Designing a nanobody against a Photobacterium adhesin

A proline sits in a strand on one face of the target, an adhesin from Photobacterium. Its ring offers a small nonpolar surface, and its backbone carbonyl can accept a hydrogen bond. All structures and binding changes described here are computed predictions, unconfirmed by measurement.

Target sequence: MYAINNDYYRGEITINTTISGSGVVQGYCWCLSSTSTTITIEIAEDQTIDSESLPLVGYGCSGWIYELPVTFEPDKIEVIIDTAMRLFRENKLIYLPAVTCSCSDL

Starting nanobody: EVQLVESGGGLVQAGGSLRLSCVASGITISDHVMAWYRQPPGNERDWVATIMGDDTFYADSVKGRFTVSRDNAKNTLYLQMNSLEPEDTATYYCWDLIYRIWGQGTLVTVSS

Folding the sequences together gives this model.
């Protein structure tokens, strides 16, 4: 686990067999999760939601999502997060309302 | 109108090389996260490579053989494919993360 803290966002990252993280950007909570081929960053629109709370974006809250199809590389995680946060500031992330989970696509 | 058009596919013998192109129009791709996917005949679309700024990422199956790059002056994404194998046979698609759009694809056939 290590911390990221800069002028735009802050958070904590845990690196095991997968990577996870959580923090705050412009007062919004965010989380990071990974699979073997995808890194996902979600930012909750409701600023009263703690990053440790459930639900996540698309399950029980609305917000923004960044899905990157990559193989995990630990030394590039900060550039991945920085890119997601830049896109968030530029209003280029996909917005998902709480009810548009695509899980039904199977 | 935003559009991605792939080209450069064809028939090549195993061990050969091809370079695919994806020309973007209606957007400037220099600051976009973009990817290549491929769909082998009768199978699901698989991730191949991603470019994010100056950083590149590759599926294990293509690492060391394929190189993704971008020419900002031509607004074009490239996939250089070397040491091709029959299992690389697929329709290759360009994808833009920001607009979530696909090109129409270009077929690559690798014969043994």
């Amino acid at each position: 686990m290590y911390a990221i803290n800069n002028d735009y966002y802050r958070g904590e990252i845990t690196i095991n067999t997968t990577i996870s993280g959580s923090g705050v950007v412009q007062g919004y909570c965010w989380c990071l999760s990974s699979t073997s081929t995808t890194i996902t960053i979600e930012i909750a629109e409701d600023q009263t939601i703690d990053s440790e709370s459930l639900p996540l974006v698309g399950y029980g809250c609305s917000g923004w999502i960044y899905e990157l199809p990559v193989t995990f590389e630990p030394d590039k995680i900060e550039v991945i997060i920085d890119t997601a946060m830049r896109l968030f500031r530029e209003n280029k992330l996909i917005y998902l309302p709480a009810v548009t989970c695509s899980c039904s696509d199977l | 109108e935003v559009q991605l058009v792939e080209s450069g596919g064809g028939l090549v013998q195993a061990g050969g090389s091809l370079r695919l192109s994806c020309v973007a129009s209606g957007i400037t791709i220099s600051d976009h996260v973009m990817a290549w996917y491929r769909q082998p005949p009768g199978n699901e679309r698989d991730w191949v490579a991603t470019i994010m700024g100056d950083d590149t990422f590759y599926a294990d199956s293509v690492k060391g053989r394929f190189t993704v790059s971008r020419d900002n002056a031509k607004n074009t994404l490239y996939l250089q494919m070397n040491s091709l194998e029959p299992e690389d046979t697929a329709t290759y698609y360009c994808w833009d993360l920001i607009y979530r759009i696909w090109g129409q694809g270009t077929l690559v056939t690798v014969s043994s």

Numbering runs sequentially along each chain, without an antibody scheme. In the starting model, binder W47 and T50 hydrogen-bond to the backbone of that proline, target P69. The binder's CDR2 loop meets a target helix at K76, V79, I80 and T83, while CDR3 reaches target Y66, L68, L87, K92 and I94. Every mutation is in the binder, and each candidate is built on and compared with the current lead, the best design so far.

Problem. Binder T50 bonds to target P69 and touches V70, while binder M52 lies against target L68, V79, I80 and T83. What would you expect from T50I+M52D?

Solution. Expect stronger binding; this becomes the current lead. I50 rests on target P69 without the hydrogen bond. D52 touches and hydrogen-bonds to target T83 and forms a salt bridge with R86. Elsewhere, binder D55 gains target V79, binder Y37 and W47 lose target P69 and T71 respectively, and binder D31 no longer sits near the like-charged target E90. The new polar pairing may explain the gain, but neither mutation is tested alone.

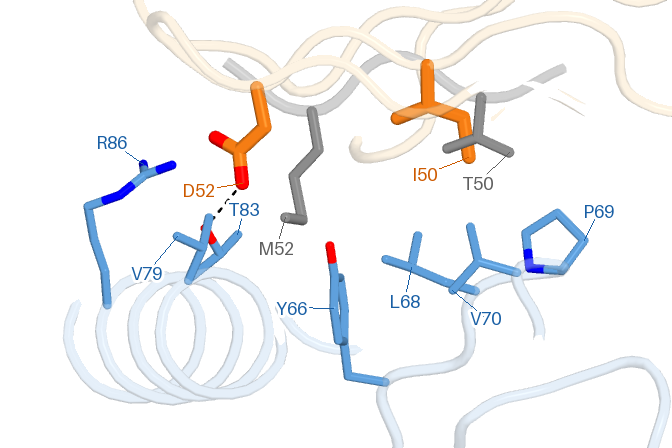
T50I+M52D near target P69, T83 and R86, with old side chains gray, new ones orange and target residues blue. Each close-up shows one of several predicted models, with close polar atoms joined by dashes; the discussion ignores those that don't recur across predictions.

Problem. In the current lead, binder Y58 makes no lasting contact with the target. State how Y58F alters the interaction.

Solution. The predicted interaction is greatly diminished, with no reliable bound arrangement. The contacts do not explain why removing a hydroxyl costs so much.

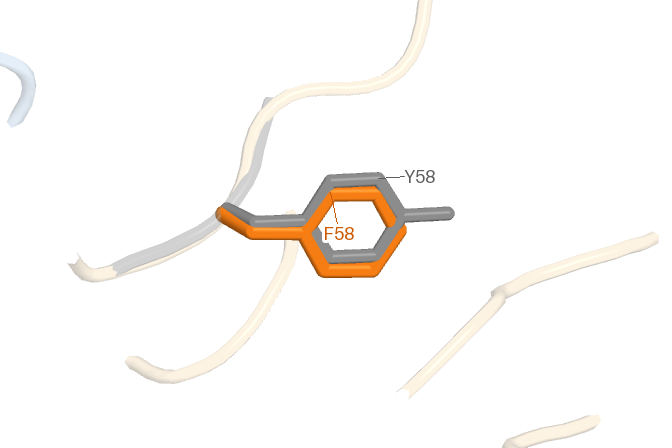
Y58F, with no target residue close enough to draw.

Problem. Binder T56 has a backbone hydrogen bond with target K76, and binder L97 touches target Y66. Does T56G+L97G bind more poorly, as a colleague thinks, or not?

Solution. It is predicted to bind far more poorly, and its placement is uncertain. Glycine removes the side chain that meets target Y66 and may loosen both loops.

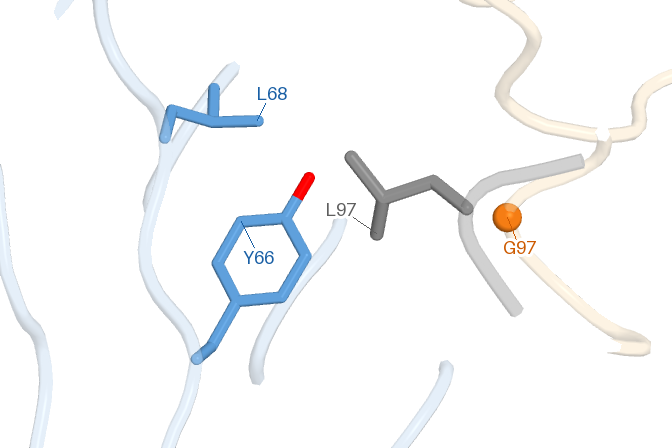
L97G beside target Y66 and L68.

Problem. Binder V33 grazes target Y66 and T83, and binder D52 pairs with target T83 and R86. Quick check on V33L+D52P: gain, loss, or wash?

Solution. A large predicted loss, with no dependable complex. Proline cannot supply aspartate's polar contacts and may distort CDR2, though the larger leucine could also contribute.

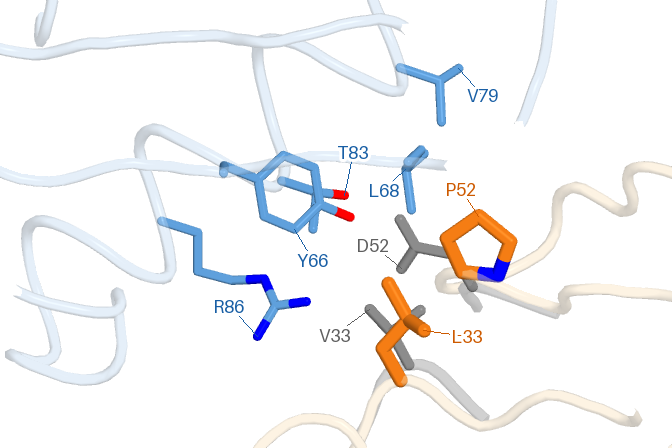
V33L+D52P near target Y66, T83 and R86.

Problem. Binder D52 engages target T83 and R86, and binder D55 touches target V79. If I introduce D52L+D55Y, does binding go down?

Solution. Yes, predicted binding drops, so the lead stays. L52 lies against target I80 and T83, Y55 still meets target V79, and binder D31 gains a backbone hydrogen bond with target R86. The nonpolar contact plausibly fails to repay the lost polar bonds of D52, but the tyrosine may share responsibility.

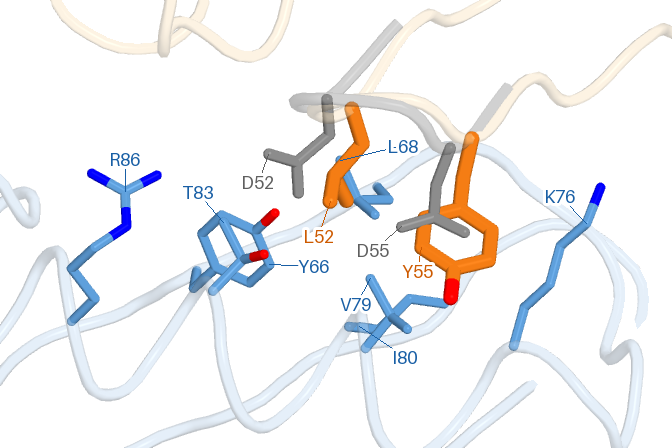
D52L+D55Y by target V79, I80, T83 and R86.

Problem. Binder D31 brushes target R86, binder F57 nestles against target V70, K76 and I80, and binder Y99 has no regular partner. What would you expect from D31Y+F57L+Y99E?

Solution. Expect much weaker binding. The model cannot place this candidate reliably. Losing the broad ring at 57 is one possible cause, inseparable here from the other changes.

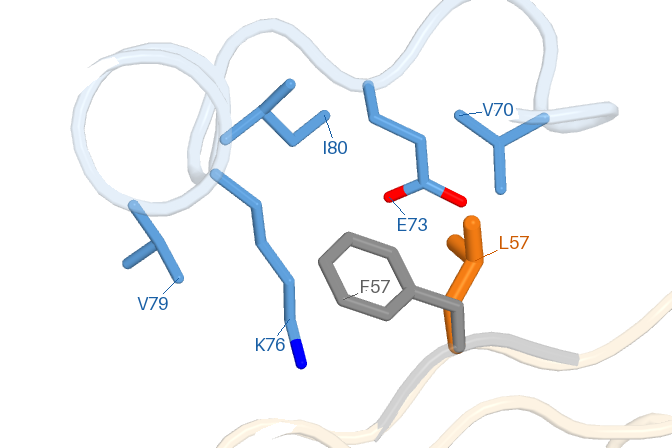
F57L among target V70, K76 and I80.

Problem. Binder D31, D55 and T56 respectively graze target R86, touch V79 and share a backbone hydrogen bond with K76. State how D31N+D55S+T56R alters the interaction.

Solution. The computed interaction is sharply diminished, leaving no trustworthy contacts. Removing two negative charges and adding a positive one may suit the surface around target K76 and R86 poorly.

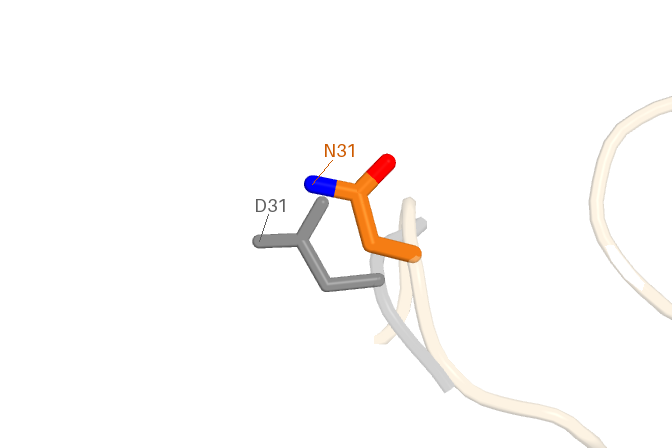
D31N, with no target residue near enough to show.

Problem. Binder D52 bonds to target T83 and R86. A colleague thinks D52F binds more poorly than the current lead. What is your opinion?

Solution. The prediction agrees, by a wide margin, and yields no settled complex. Phenylalanine can make neither the hydrogen bond nor the salt bridge, and its ring may crowd the helix.

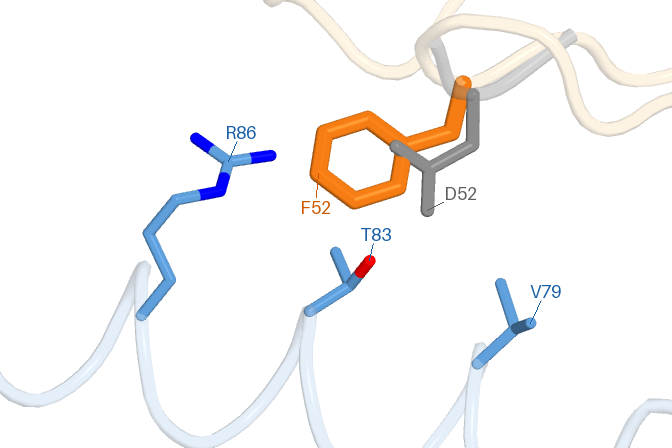
D52F facing target V79, T83 and R86.

Problem. Binder R100 lies against target I94. Is R100Y a gain, a loss, or a wash?

Solution. A heavy predicted loss, with the binding geometry unresolved. Perhaps arginine's flexible chain fits along target I94 where a rigid ring cannot, or perhaps its charge matters.

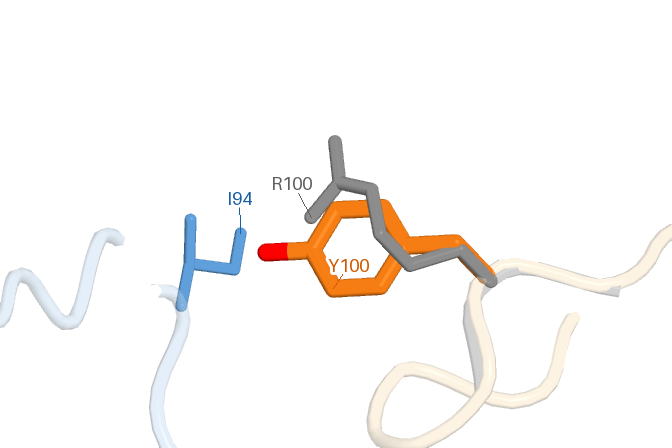
R100Y next to target I94.

Problem. Binder I50 touches target P69, binder D55 meets target V79, and binder F57 covers target V70, K76 and I80. If I introduce I50R+D55N+F57L, does binding go down?

Solution. Yes, predicted binding falls steeply, and no convincing complex emerges. A long, charged arginine may fit badly by the proline. F57L also recurs here, again without being isolated.

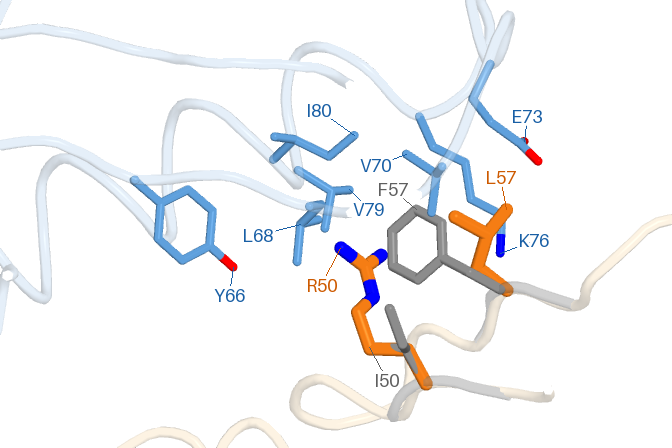
I50R and F57L near target L68, V70, K76 and I80.

Problem. Binder T56 shares a backbone hydrogen bond with target K76, and binder I98 contacts target L87 and K92. What would you expect from T56E+I98R?

Solution. Expect far weaker binding, with no secure placement. Arginine would bring positive charge beside the target's nonpolar L87 and positive K92, a likely mismatch, although T56E may matter too.

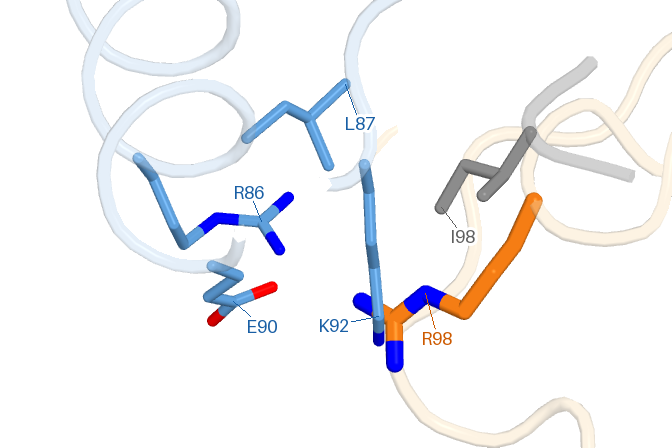
I98R near target R86, L87, E90 and K92.

Problem. Binder I50 rests on target P69. State how I50F alters the interaction.

Solution. The modelled interaction is much diminished, and the bound position becomes uncertain. The space beside this target strand is probably too tight for an aromatic ring.

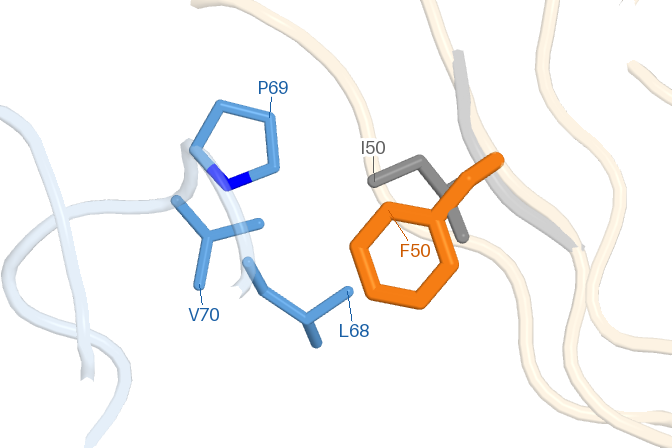
I50F beside target L68, P69 and V70.

Problem. Binder I98 sits against target L87 and K92. Is it true, as my colleague thinks, that I98L binds more poorly?

Solution. Yes, far more poorly in the prediction, which offers no reliable structure. Leucine only moves a branch along the side chain, so shape may matter, but the contacts do not explain so large an effect.

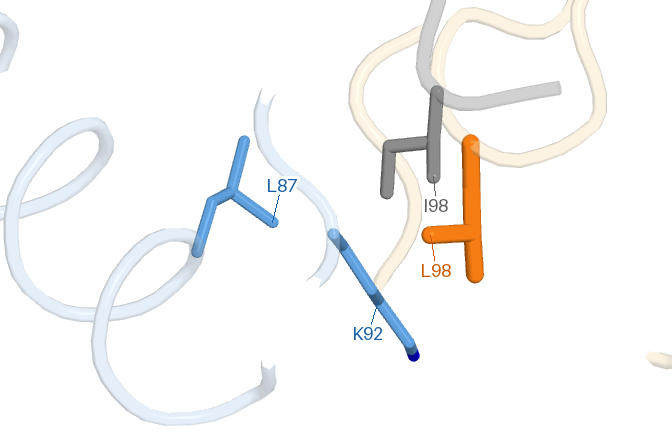
I98L by target L87 and K92.

Problem. Binder V33 lightly touches target Y66 and T83, and binder R100 meets target I94. Quick check on V33L+R100K: gain, loss, or wash?

Solution. A large computed loss, without a well-defined complex. Both mutations preserve chemical class. Extra bulk at 33 or the loss of arginine's shape at 100 could be responsible.

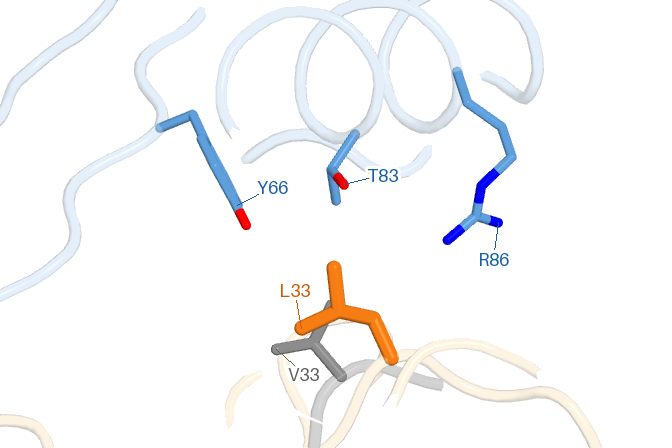
V33L near target Y66, T83 and R86.

Problem. Binder F57 contacts target V70, K76 and I80, and binder R100 contacts target I94. If I introduce F57Y+R100P, does binding go down?

Solution. Yes, predicted binding drops greatly, and no new contacts can be trusted. Tyrosine may push a hydroxyl into a largely nonpolar patch, or proline may bend CDR3.

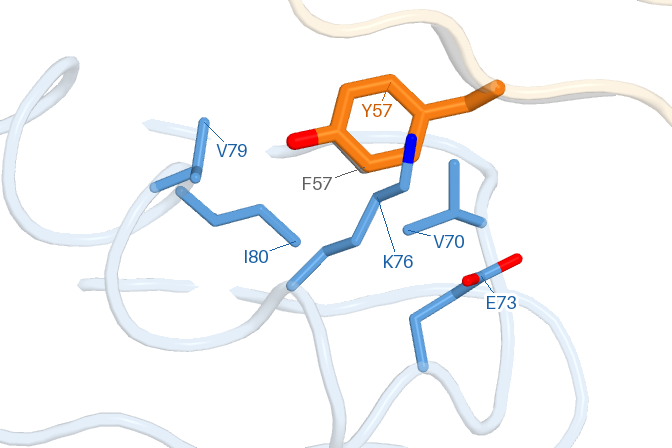
F57Y among target V70, K76 and I80.

Problem. Binder D55 lies against target V79. What would you expect from D55V?

Solution. Expect stronger binding; D55V joins T50I+M52D in the current lead. V55 touches both V79 and K76 of the target. Valine probably suits their hydrocarbon surfaces better than aspartate, whose charge is costly to shield from water. Binder D52 loses its salt bridge with target R86, so that bridge appears dispensable.

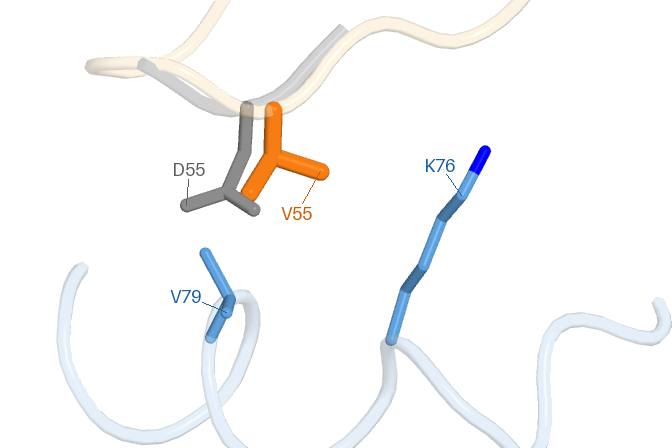
D55V beside target K76 and V79.

Problem. Binder Y58 still has no persistent target contact. State how Y58F alters the interaction of the lead carrying V55.

Solution. The predicted interaction is about unaltered, and Y58 is kept. F58 likewise finds no lasting partner. The same mutation fares far worse on the earlier lead, so its effect depends on context; perhaps V55 makes the interface more tolerant.

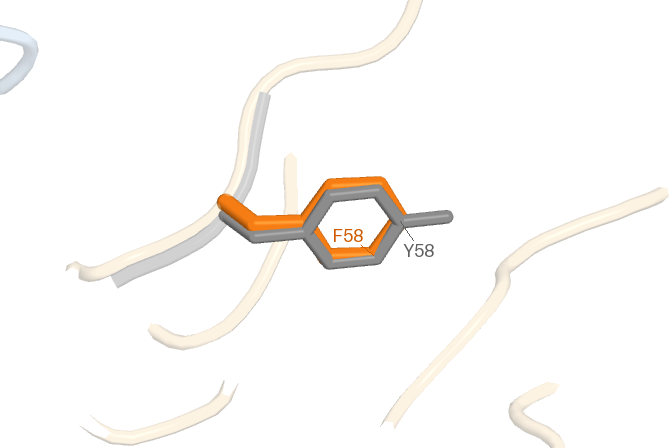
Y58F, with no target residue within drawing range.

Problem. Binder I50 touches target P69, binder D54 has no stable contact, and binder F57 now meets target V70, E73, K76 and I80. Is it true, as my colleague thinks, that I50T+D54G+F57W binds more poorly?

Solution. No, it is predicted to bind more strongly and becomes the current lead. T50 regains its hydrogen bond to the backbone of target P69 and touches L68. W57 covers target V70, K76 and I80, while G54 has no steady partner. Binder W47 gains target T71 but loses its hydrogen bond to P69, and binder I98 leaves target K92. The restored hydroxyl, the broader ring or a more flexible loop could each help. The return to threonine also cautions against crediting I50 for the earlier gain.

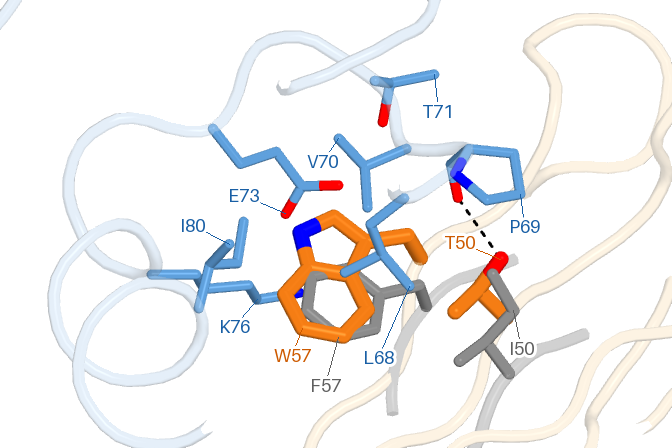
I50T and F57W near target L68, P69, V70, K76 and I80.

This last candidate is the best overall. It differs from the start by M52D+D54G+D55V+F57W and is predicted to bind far better, with a confidently modelled interface.

Final nanobody: EVQLVESGGGLVQAGGSLRLSCVASGITISDHVMAWYRQPPGNERDWVATIDGGVTWYADSVKGRFTVSRDNAKNTLYLQMNSLEPEDTATYYCWDLIYRIWGQGTLVTVSS

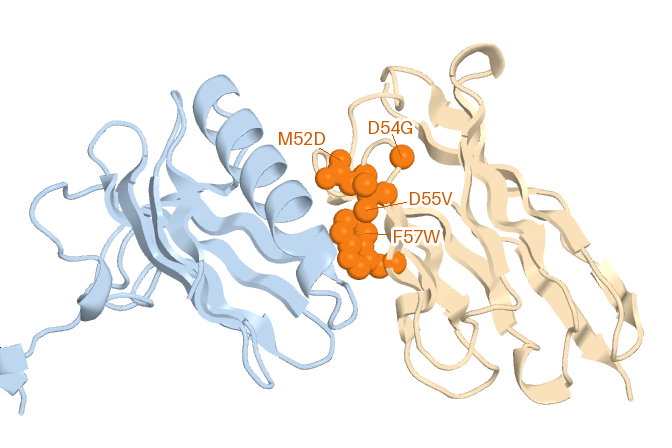
The whole final complex, with the target pale blue, the binder pale orange and side chains that differ from the start as orange spheres.

The predictions favor a binder whose CDR2 matches the target helix and the neighboring strand. That means a compact nonpolar valine at 55 against target K76 and V79, a broad aromatic at 57 over target V70, K76 and I80, and an aspartate at 52 hydrogen-bonding to target T83. Position 50 suits a modest, branched side chain, with threonine able to bond to the backbone of target P69.

Around this core, the favored design keeps binder W47 over target P69, V70 and T71, and binder K63 in a salt bridge with target E73. Binder D31 and T56 make backbone hydrogen bonds with target R86 and K76, and binder L97, I98 and R100 rest on target Y66, L87 and I94, respectively. The predictions argue against phenylalanine at 50 or 52, leucine at 98 and tyrosine at 100. With less certainty, because they appear only in combinations, they also disfavor leucine at 33 or 57, proline at 52 or 100, glycine at 56 or 97, and arginine at 50, 56 or 98.